A negatively charged aspartate sits on an exposed loop, with two greasy phenylalanines right behind it. How should a binder meet a patch that asks for charge and for hydrophobic packing almost in the same place? That patch belongs to a permease from Exiguobacterium, and the sequence shown may be only one domain of it. The binder is a nanobody, a single antibody domain that reaches its target mainly through three loops, CDR1, CDR2 and CDR3. Both the structures and the outcomes described here are computed, with each variant judged on its modelled interface, and nothing has been measured in a laboratory.

Target sequence: MISRFDLDKVIVAGTCAGIDDTYSHLDVIVPHRAVQYDYTVKEVEPLIKQSFIVDIPLAHYGNDFFTGTIATADRAVVMWKDYVELNEHGITIADTEAGAIAYICKKNGVECIIVKGISDFPTDERNTNPVDSNMEQINVYIANTPKVMNKIFDDYLIRFI

Starting nanobody: QVQLVESGGGLVQAGGSLRLSCAASGRDSSRMAMGWFRQAPGKEREIVGAIGGRSGSTYYADSVRGRVTISRDYAQNTVYLQMNSLKPEDTAVYYCAASRTGYVGDLRDPSYANYWGQGTQVTVSS

The predicted pose of the binder on its target:
Amino acid sequence: MISRFDLDKVIVAGTCAGIDDTYSHLDVIVPHRAVQYDYTVKEVEPLIKQSFIVDIPLAHYGNDFFTGTIATADRAVVMWKDYVELNEHGITIADTEAGAIAYICKKNGVECIIVKGISDFPTDERNTNPVDSNMEQINVYIANTPKVMNKIFDDYLIRFI
Amino acid sequence: QVQLVESGGGLVQAGGSLRLSCAASGRDSSRMAMGWFRQAPGKEREIVGAIGGRSGSTYYADSVRGRVTISRDYAQNTVYLQMNSLKPEDTAVYYCAASRTGYVGDLRDPSYANYWGQGTQVTVSS
Repeated sequence: MISRFDLDKVIVAGTCAGIDDTYSHLDVIVPHRAVQYDYTVKEVEPLIKQSFIVDIPLAHYGNDFFTGTIATADRAVVMWKDYVELNEHGITIADTEAGAIAYICKKNGVECIIVKGISDFPTDERNTNPVDSNMEQINVYIANTPKVMNKIFDDYLIRFI
Repeated sequence: QVQLVESGGGLVQAGGSLRLSCAASGRDSSRMAMGWFRQAPGKEREIVGAIGGRSGSTYYADSVRGRVTISRDYAQNTVYLQMNSLKPEDTAVYYCAASRTGYVGDLRDPSYANYWGQGTQVTVSS
């Protein structure tokens, strides 16, 4: 679809889940690397799709922003064990869109910049009732999404235009 | 601007201990991942270990695992490298580095370090 347009840059802005506690809620991360993974119910370990890894050069935008690796999958990751496994593979934030968009941009010779704000974290070590843990994460996500988007638009987007 | 100032280097006998300090200052420096690297004459700069910005997560190179400990004092914005059971092959210039990456393992590649100190010499005599 992008190949039908004469675009030179795409900016993906939105929310993400934090994978470890290096970050805080509302932190904005500009990933230097995007990956996609295939998390299946039959496997306890997500498989990173090696052919879909995208490195994102950021040096010419300076270094006054946090960076990391974003992983994209088709579904939300809500279990603590999934987040631990992702982090062991160097993943620091997660969403459902950015890695796929970055891959398409790379294939079409279009620069892709990802700007994500942390809306929520997995519920840590409170796995006595997974349904309650999921609802807590969703509630935090809802409360933080407007704050993340305001911060991205107010403080970050101009850096990359 | 982030500034990193190493201290604590010097001459020590084999089997001895030494504690290096890295005082950090500047915007966001207390939230950055911090690492210790070393470079012996004629060799490439290699990671010794790293500590996360807020998480306290640590990484140690296999060559020093069990002999070094990295710790962080957030009130003083200082990272320490405690080295024990020192060997002559630990002789090197030790560098402090800071990175805005969220994964301490990325610091295994020095290109992810955004800021560097000037280095401090550690010499281990036999």

Numbering simply counts along each chain shown, so it does not follow an antibody numbering scheme. The aspartate is the target's Asp64, and the phenylalanines are Phe65 and Phe66. In the starting model, the binder's Arg27 (CDR1) and Arg100 (CDR3) both form salt bridges with Asp64. Arg31 (CDR1) pairs with the target's Asp27, and Arg54 (CDR2) lies against Thr22. Each variant below is compared with the running best, which at first is this starting design.

What is the expected effect of G102A/Y112L on binding? Both positions are in CDR3. Gly102 has no side chain, but its backbone hydrogen-bonds to the target's Tyr23 and Thr67. Tyr112 packs on the target's His32.

Result: Binding is expected to improve, and this variant becomes the running best. Ala102 now packs on Asp20, Thr22 and Tyr23, while Leu112 keeps the contact with His32. The small nonpolar side chain at 102 probably helps, though the two replacements are not separated here.

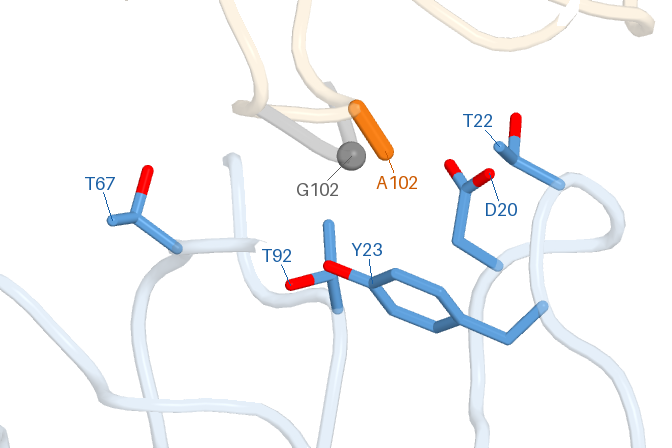
G102A in close-up, with the old side chain gray, the new one orange and the target's Asp20, Thr22, Tyr23, Thr67 and Thr92 blue. Throughout, dashed lines are the polar contacts of just the one model drawn; the text counts only contacts that most of the models share.

How does the D106V/L112G variant bind the target compared with the running best? In CDR3, Asp106 makes only slight contact with the target's His32, whereas Leu112 packs against that same histidine.

Result: It is predicted to bind far more weakly, so the running best stays. The model gives no reliable placement for the new residues. Glycine has no side chain to offer His32, which may be part of the reason, but the pairing leaves the blame open.

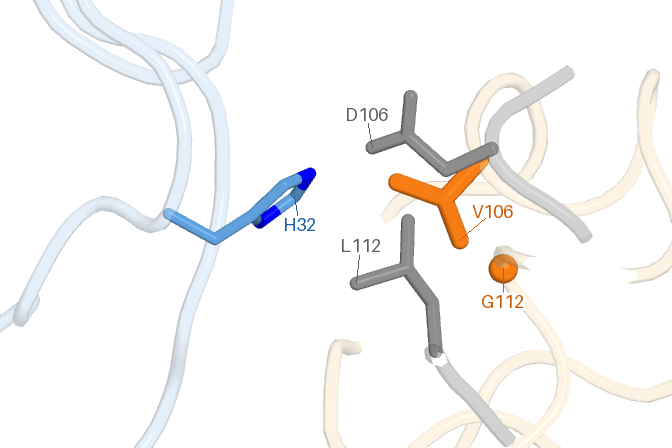
D106V/L112G in close-up, with the target's His32.

Quick check on D28A: gain, loss or wash? Asp28, in CDR1, packs on the target's Phe66 but also sits near Asp64, and two negative charges tend to repel each other. Alanine removes the charge and shortens the side chain.

Result: A predicted loss, and a large one; the running best is unchanged. The variant has no dependable pose from which to read new contacts. Relief from like charges evidently does not decide the matter in the model, and the contacts listed do not explain why the loss is so large.

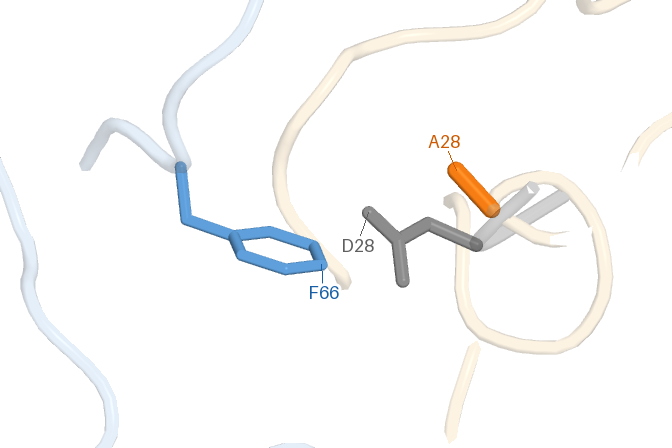
D28A, laid onto the earlier design's pose, with the target's Phe66.

How does R31F/Y115V alter the way the binder recognises the target? Arg31 in CDR1 forms a salt bridge with the target's Asp27 and packs on Phe66. Tyr115 in CDR3 only grazes the target's Asn63.

Result: Recognition is predicted to worsen sharply, and the variant is set aside. Its interface is not modelled with confidence. Phenylalanine is uncharged and cannot pair with Asp27, a likely handicap, though the change at 115 may also contribute.

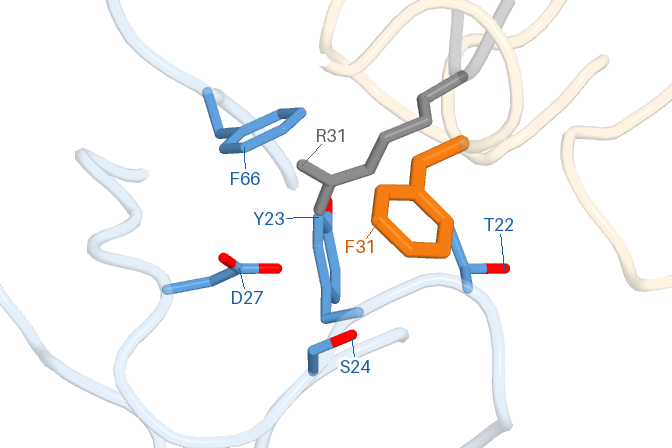
R31F in close-up, with the target's Thr22, Tyr23, Ser24, Asp27 and Phe66.

Which direction does binding move with R100P/A102G? Both positions are in CDR3. Arg100 forms a salt bridge with the target's Asp64, hydrogen-bonds to the backbone of Asn63, packs along Asn63 to Phe66, and shares a backbone hydrogen bond with Thr67. Ala102 packs on Asp20, Thr22 and Tyr23.

Result: Steeply downward, by prediction, so the running best holds. No trustworthy contacts emerge for the new pair. Proline carries no charge to answer Asp64, and this probably matters, but the replacement at 102 came along with it.

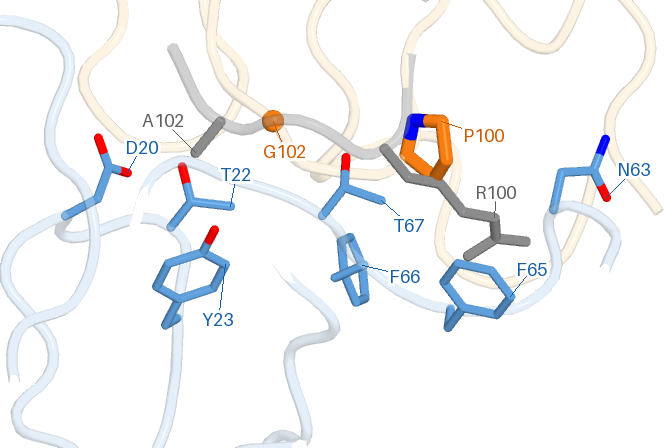
R100P/A102G, laid onto the earlier design's pose, with the target's Asp20, Thr22, Tyr23, Asn63, Phe65, Phe66 and Thr67.

What effect should one expect from T101V? Thr101, in CDR3, lightly touches the target's His32, Thr67 and Gly68. Valine is similar in size but lacks the hydroxyl group.

Result: Binding is expected to improve, and T101V is carried forward. Yet Val101 makes only light contact with Phe66 and Thr67, so the contacts do not account for the gain.

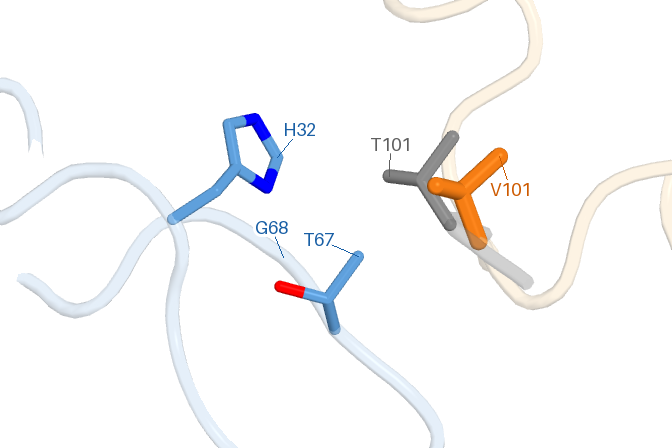
T101V in close-up, with the target's His32, Thr67 and Gly68.

How does the V101D/D106S variant bind compared with the running best? In CDR3, Val101 has just those light contacts with the target's Phe66 and Thr67. Asp106 brushes His32 and Gly68. One replacement adds a negative charge, and the other removes one.

Result: It is predicted to bind more tightly, and it becomes the running best. Asp101 hydrogen-bonds to His32 and packs on His32, Thr67 and Gly68, while Ser106 has no steady contact with the target. Elsewhere, Arg31 gains packing on Thr22, and the backbones of Arg54 and Arg100 gain hydrogen bonds to Thr22 and Tyr23. The polar partner for His32 is a plausible source of the gain, but the two replacements were not tried apart.

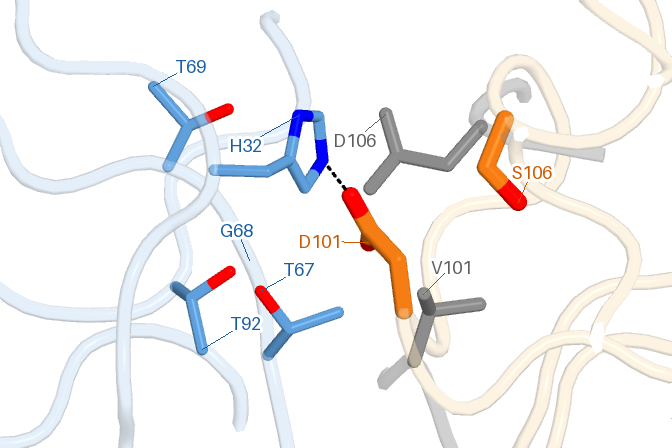
V101D/D106S in close-up, with the target's His32, Thr67, Gly68, Thr69 and Thr92.

Gain, loss or wash for G53R? Gly53, in CDR2, makes slight contact with the target's Thr22. Arginine would bring a long, charged side chain to that spot.

Result: A large predicted loss; the running best stays. Arg53 does hydrogen-bond to the backbone of Thr22 and pack on it. Meanwhile Arg31 loses its packing on Thr22, Asp101 its packing on His32, and Arg100 its backbone hydrogen bond to Tyr23. The bulkier side chain may be disturbing its neighbours, so new contacts need not mean a better interface.

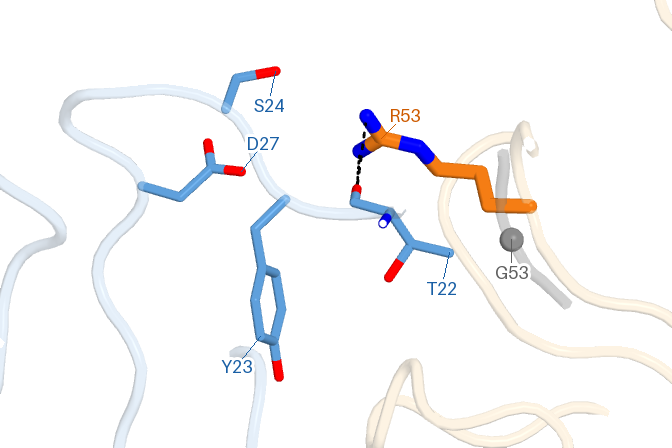
G53R in close-up, with the old binder laid onto the new pose and the target's Thr22, Tyr23, Ser24 and Asp27.

How does R54K/L112G change recognition of the target? Arg54, in CDR2, packs on the target's Thr22 and hydrogen-bonds to it through its backbone. Leu112, in CDR3, packs on His32. Lysine keeps the positive charge, while glycine removes a side chain.

Result: Recognition is predicted to become much worse, and nothing is carried forward. The new contacts cannot be read with confidence. The lost packing on His32 is again a possible cause, but the change at 54 cannot be cleared.

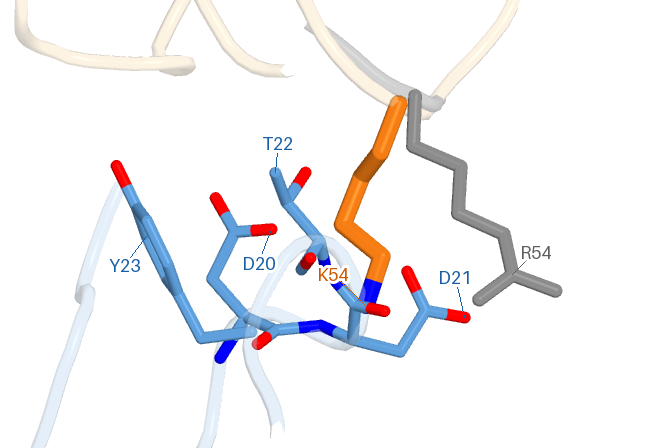
R54K, laid onto the earlier design's pose, with the target's Asp20, Asp21, Thr22 and Tyr23.

Which way does binding go with R100V/Y103F? Arg100 keeps its salt bridge with the target's Asp64, its bonds to Asn63 and Thr67, and a backbone hydrogen bond to Tyr23. Tyr103, also in CDR3, packs on His89 and Gly90.

Result: Far downward, according to the prediction, and the running best remains. The model does not settle on a convincing interface. Valine cannot form a salt bridge with Asp64, which probably hurts, although Y103F may play a part.

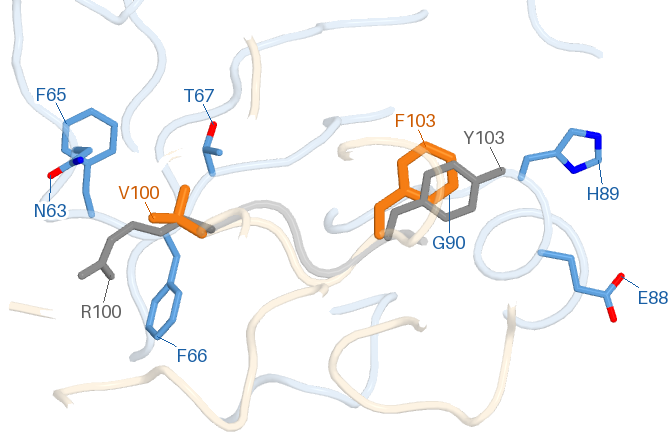
R100V/Y103F, laid onto the earlier design's pose, with the target's Asn63, Phe65, Phe66, Thr67, Glu88, His89 and Gly90.

What is the expected effect of R27L? Arg27, in CDR1, forms a salt bridge with the target's Asp64. Leucine is nonpolar and cannot.

Result: Little or no effect is expected, so the running best stays as it was. Leu27 has no steady contact with the target, and Asp28 loses its packing on Phe66, while Tyr115 gains a hydrogen bond to the backbone of Asn63. Arg100 still pairs with Asp64, which may be why Arg27 can be spared.

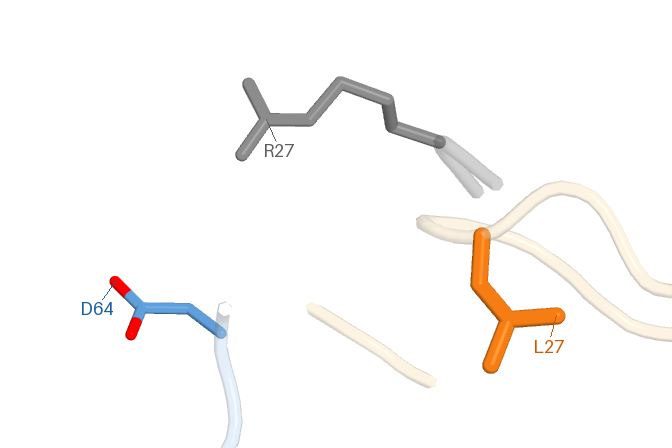
R27L in close-up, with the target's Asp64.

Set beside the running best, how does the R31L variant bind? Arg31 pairs with the target's Asp27 and packs on Thr22 and Phe66. Leucine can pack but has no charge.

Result: It is predicted to bind far more weakly and is not kept. Leu31 still packs on Phe66, but the salt bridge and the contact with Thr22 are gone. Arg54 also loses its contacts with Thr22, and Arg100 its backbone bond to Tyr23, while Tyr103 gains packing on Thr92. With only one replacement made, the result suggests that packing alone does not make up for the missing charge.

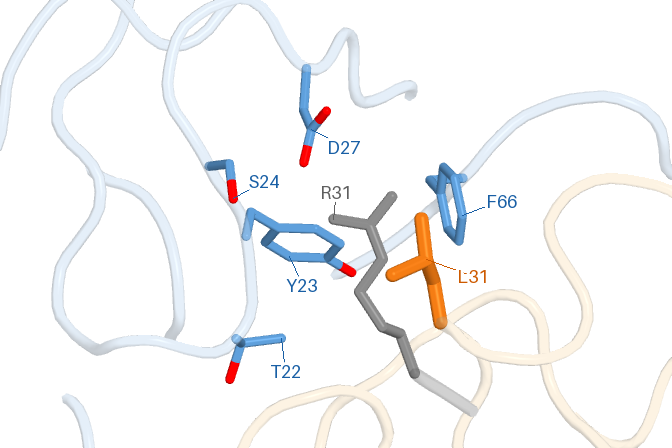
R31L in close-up, with the target's Thr22, Tyr23, Ser24, Asp27 and Phe66.

Is R100P/Y115N a gain, a loss or a wash? Arg100 has the same broad set of contacts as before, centred on the target's Asp64, Asn63 and Thr67. Tyr115 lightly touches Asn63.

Result: A large loss, by prediction; the running best is kept. No new contacts can be assigned reliably. The missing positive charge at 100 is again a likely factor, with Y115N as a possible accomplice.

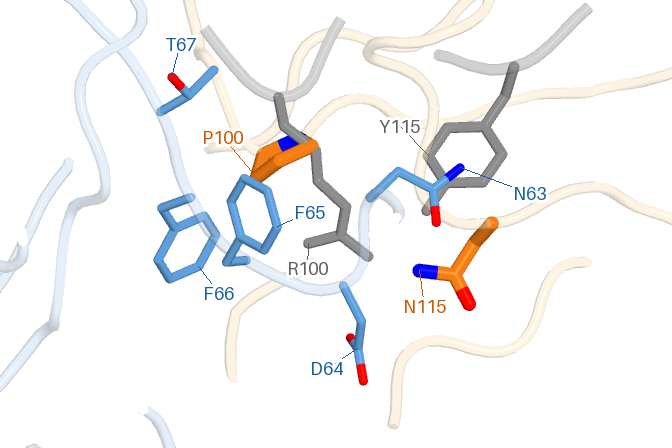
R100P/Y115N in close-up, with the target's Asn63, Asp64, Phe65, Phe66 and Thr67.

How would R31W/L112T alter recognition? Arg31 pairs with the target's Asp27 and packs on Thr22 and Phe66, and Leu112 packs on His32. Tryptophan is large and aromatic, and threonine is smaller and more polar than leucine.

Result: Recognition is predicted to worsen greatly, and the running best stands. The pose is too uncertain to show what the new side chains do. Tryptophan cannot replace the charge facing Asp27, which fits the loss, but L112T may share the responsibility.

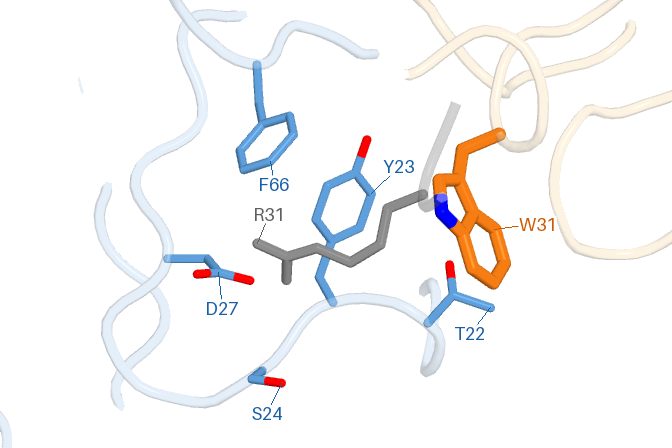
R31W in close-up, with the target's Thr22, Tyr23, Ser24, Asp27 and Phe66.

In which direction does A102V move binding? Ala102, in CDR3, packs on the target's Thr22 and Tyr23. Valine is also nonpolar, but somewhat larger.

Result: Upward, by prediction, and the variant becomes the running best. Val102 packs on Asp20, Thr22, Tyr23 and Phe66, although Arg100 loses its backbone hydrogen bond to Tyr23. The wider nonpolar contact probably outweighs that loss.

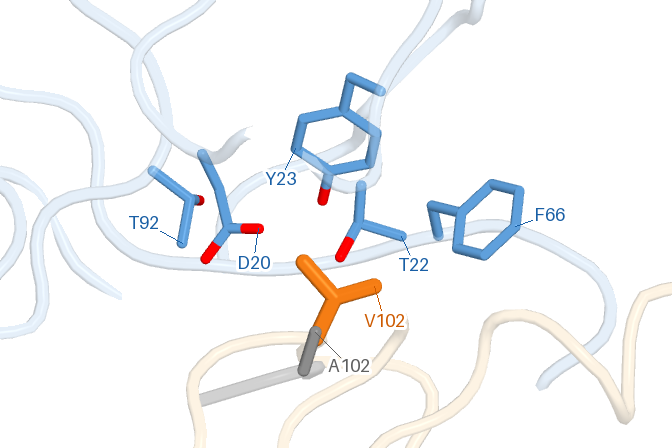
A102V in close-up, with the target's Asp20, Thr22, Tyr23, Phe66 and Thr92.

This variant is the overall best. It differs from the starting design by T101D/G102V/D106S/Y112L, and its predicted binding is far better.

Final nanobody: QVQLVESGGGLVQAGGSLRLSCAASGRDSSRMAMGWFRQAPGKEREIVGAIGGRSGSTYYADSVRGRVTISRDYAQNTVYLQMNSLKPEDTAVYYCAASRDVYVGSLRDPSLANYWGQGTQVTVSS

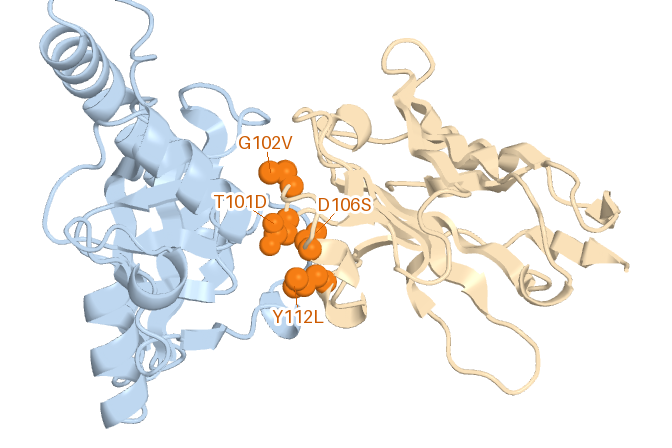
The whole final complex, with the target pale blue, the binder pale orange and the side chains that differ from the start shown as orange spheres.

So what does this target want from a binder? The predictions favor arginine at position 31, facing Asp27. Leucine alone costs a great deal there, and phenylalanine and tryptophan fare no better in paired variants. They also favor arginine at 100, facing Asp64, though every replacement there came with a second change. Arg27 meets the same aspartate but appears dispensable.

Position 102 suits a compact nonpolar side chain, with valine predicted to be better than alanine. At 101, aspartate offers His32 a polar partner, though its benefit was seen only together with D106S. Leucine at 112 packs on His32, and variants with glycine or threonine there do badly, always alongside another change.

The predictions advise against removing Asp28, even though the contacts do not say why, and against placing a bulky arginine at 53. Arg54 is best left alone until a change there is tested by itself. In short, keep the charges that face Asp27 and Asp64, fill the space near Tyr23 and Phe66 with modest nonpolar bulk, and do not assume that an added contact is an added benefit.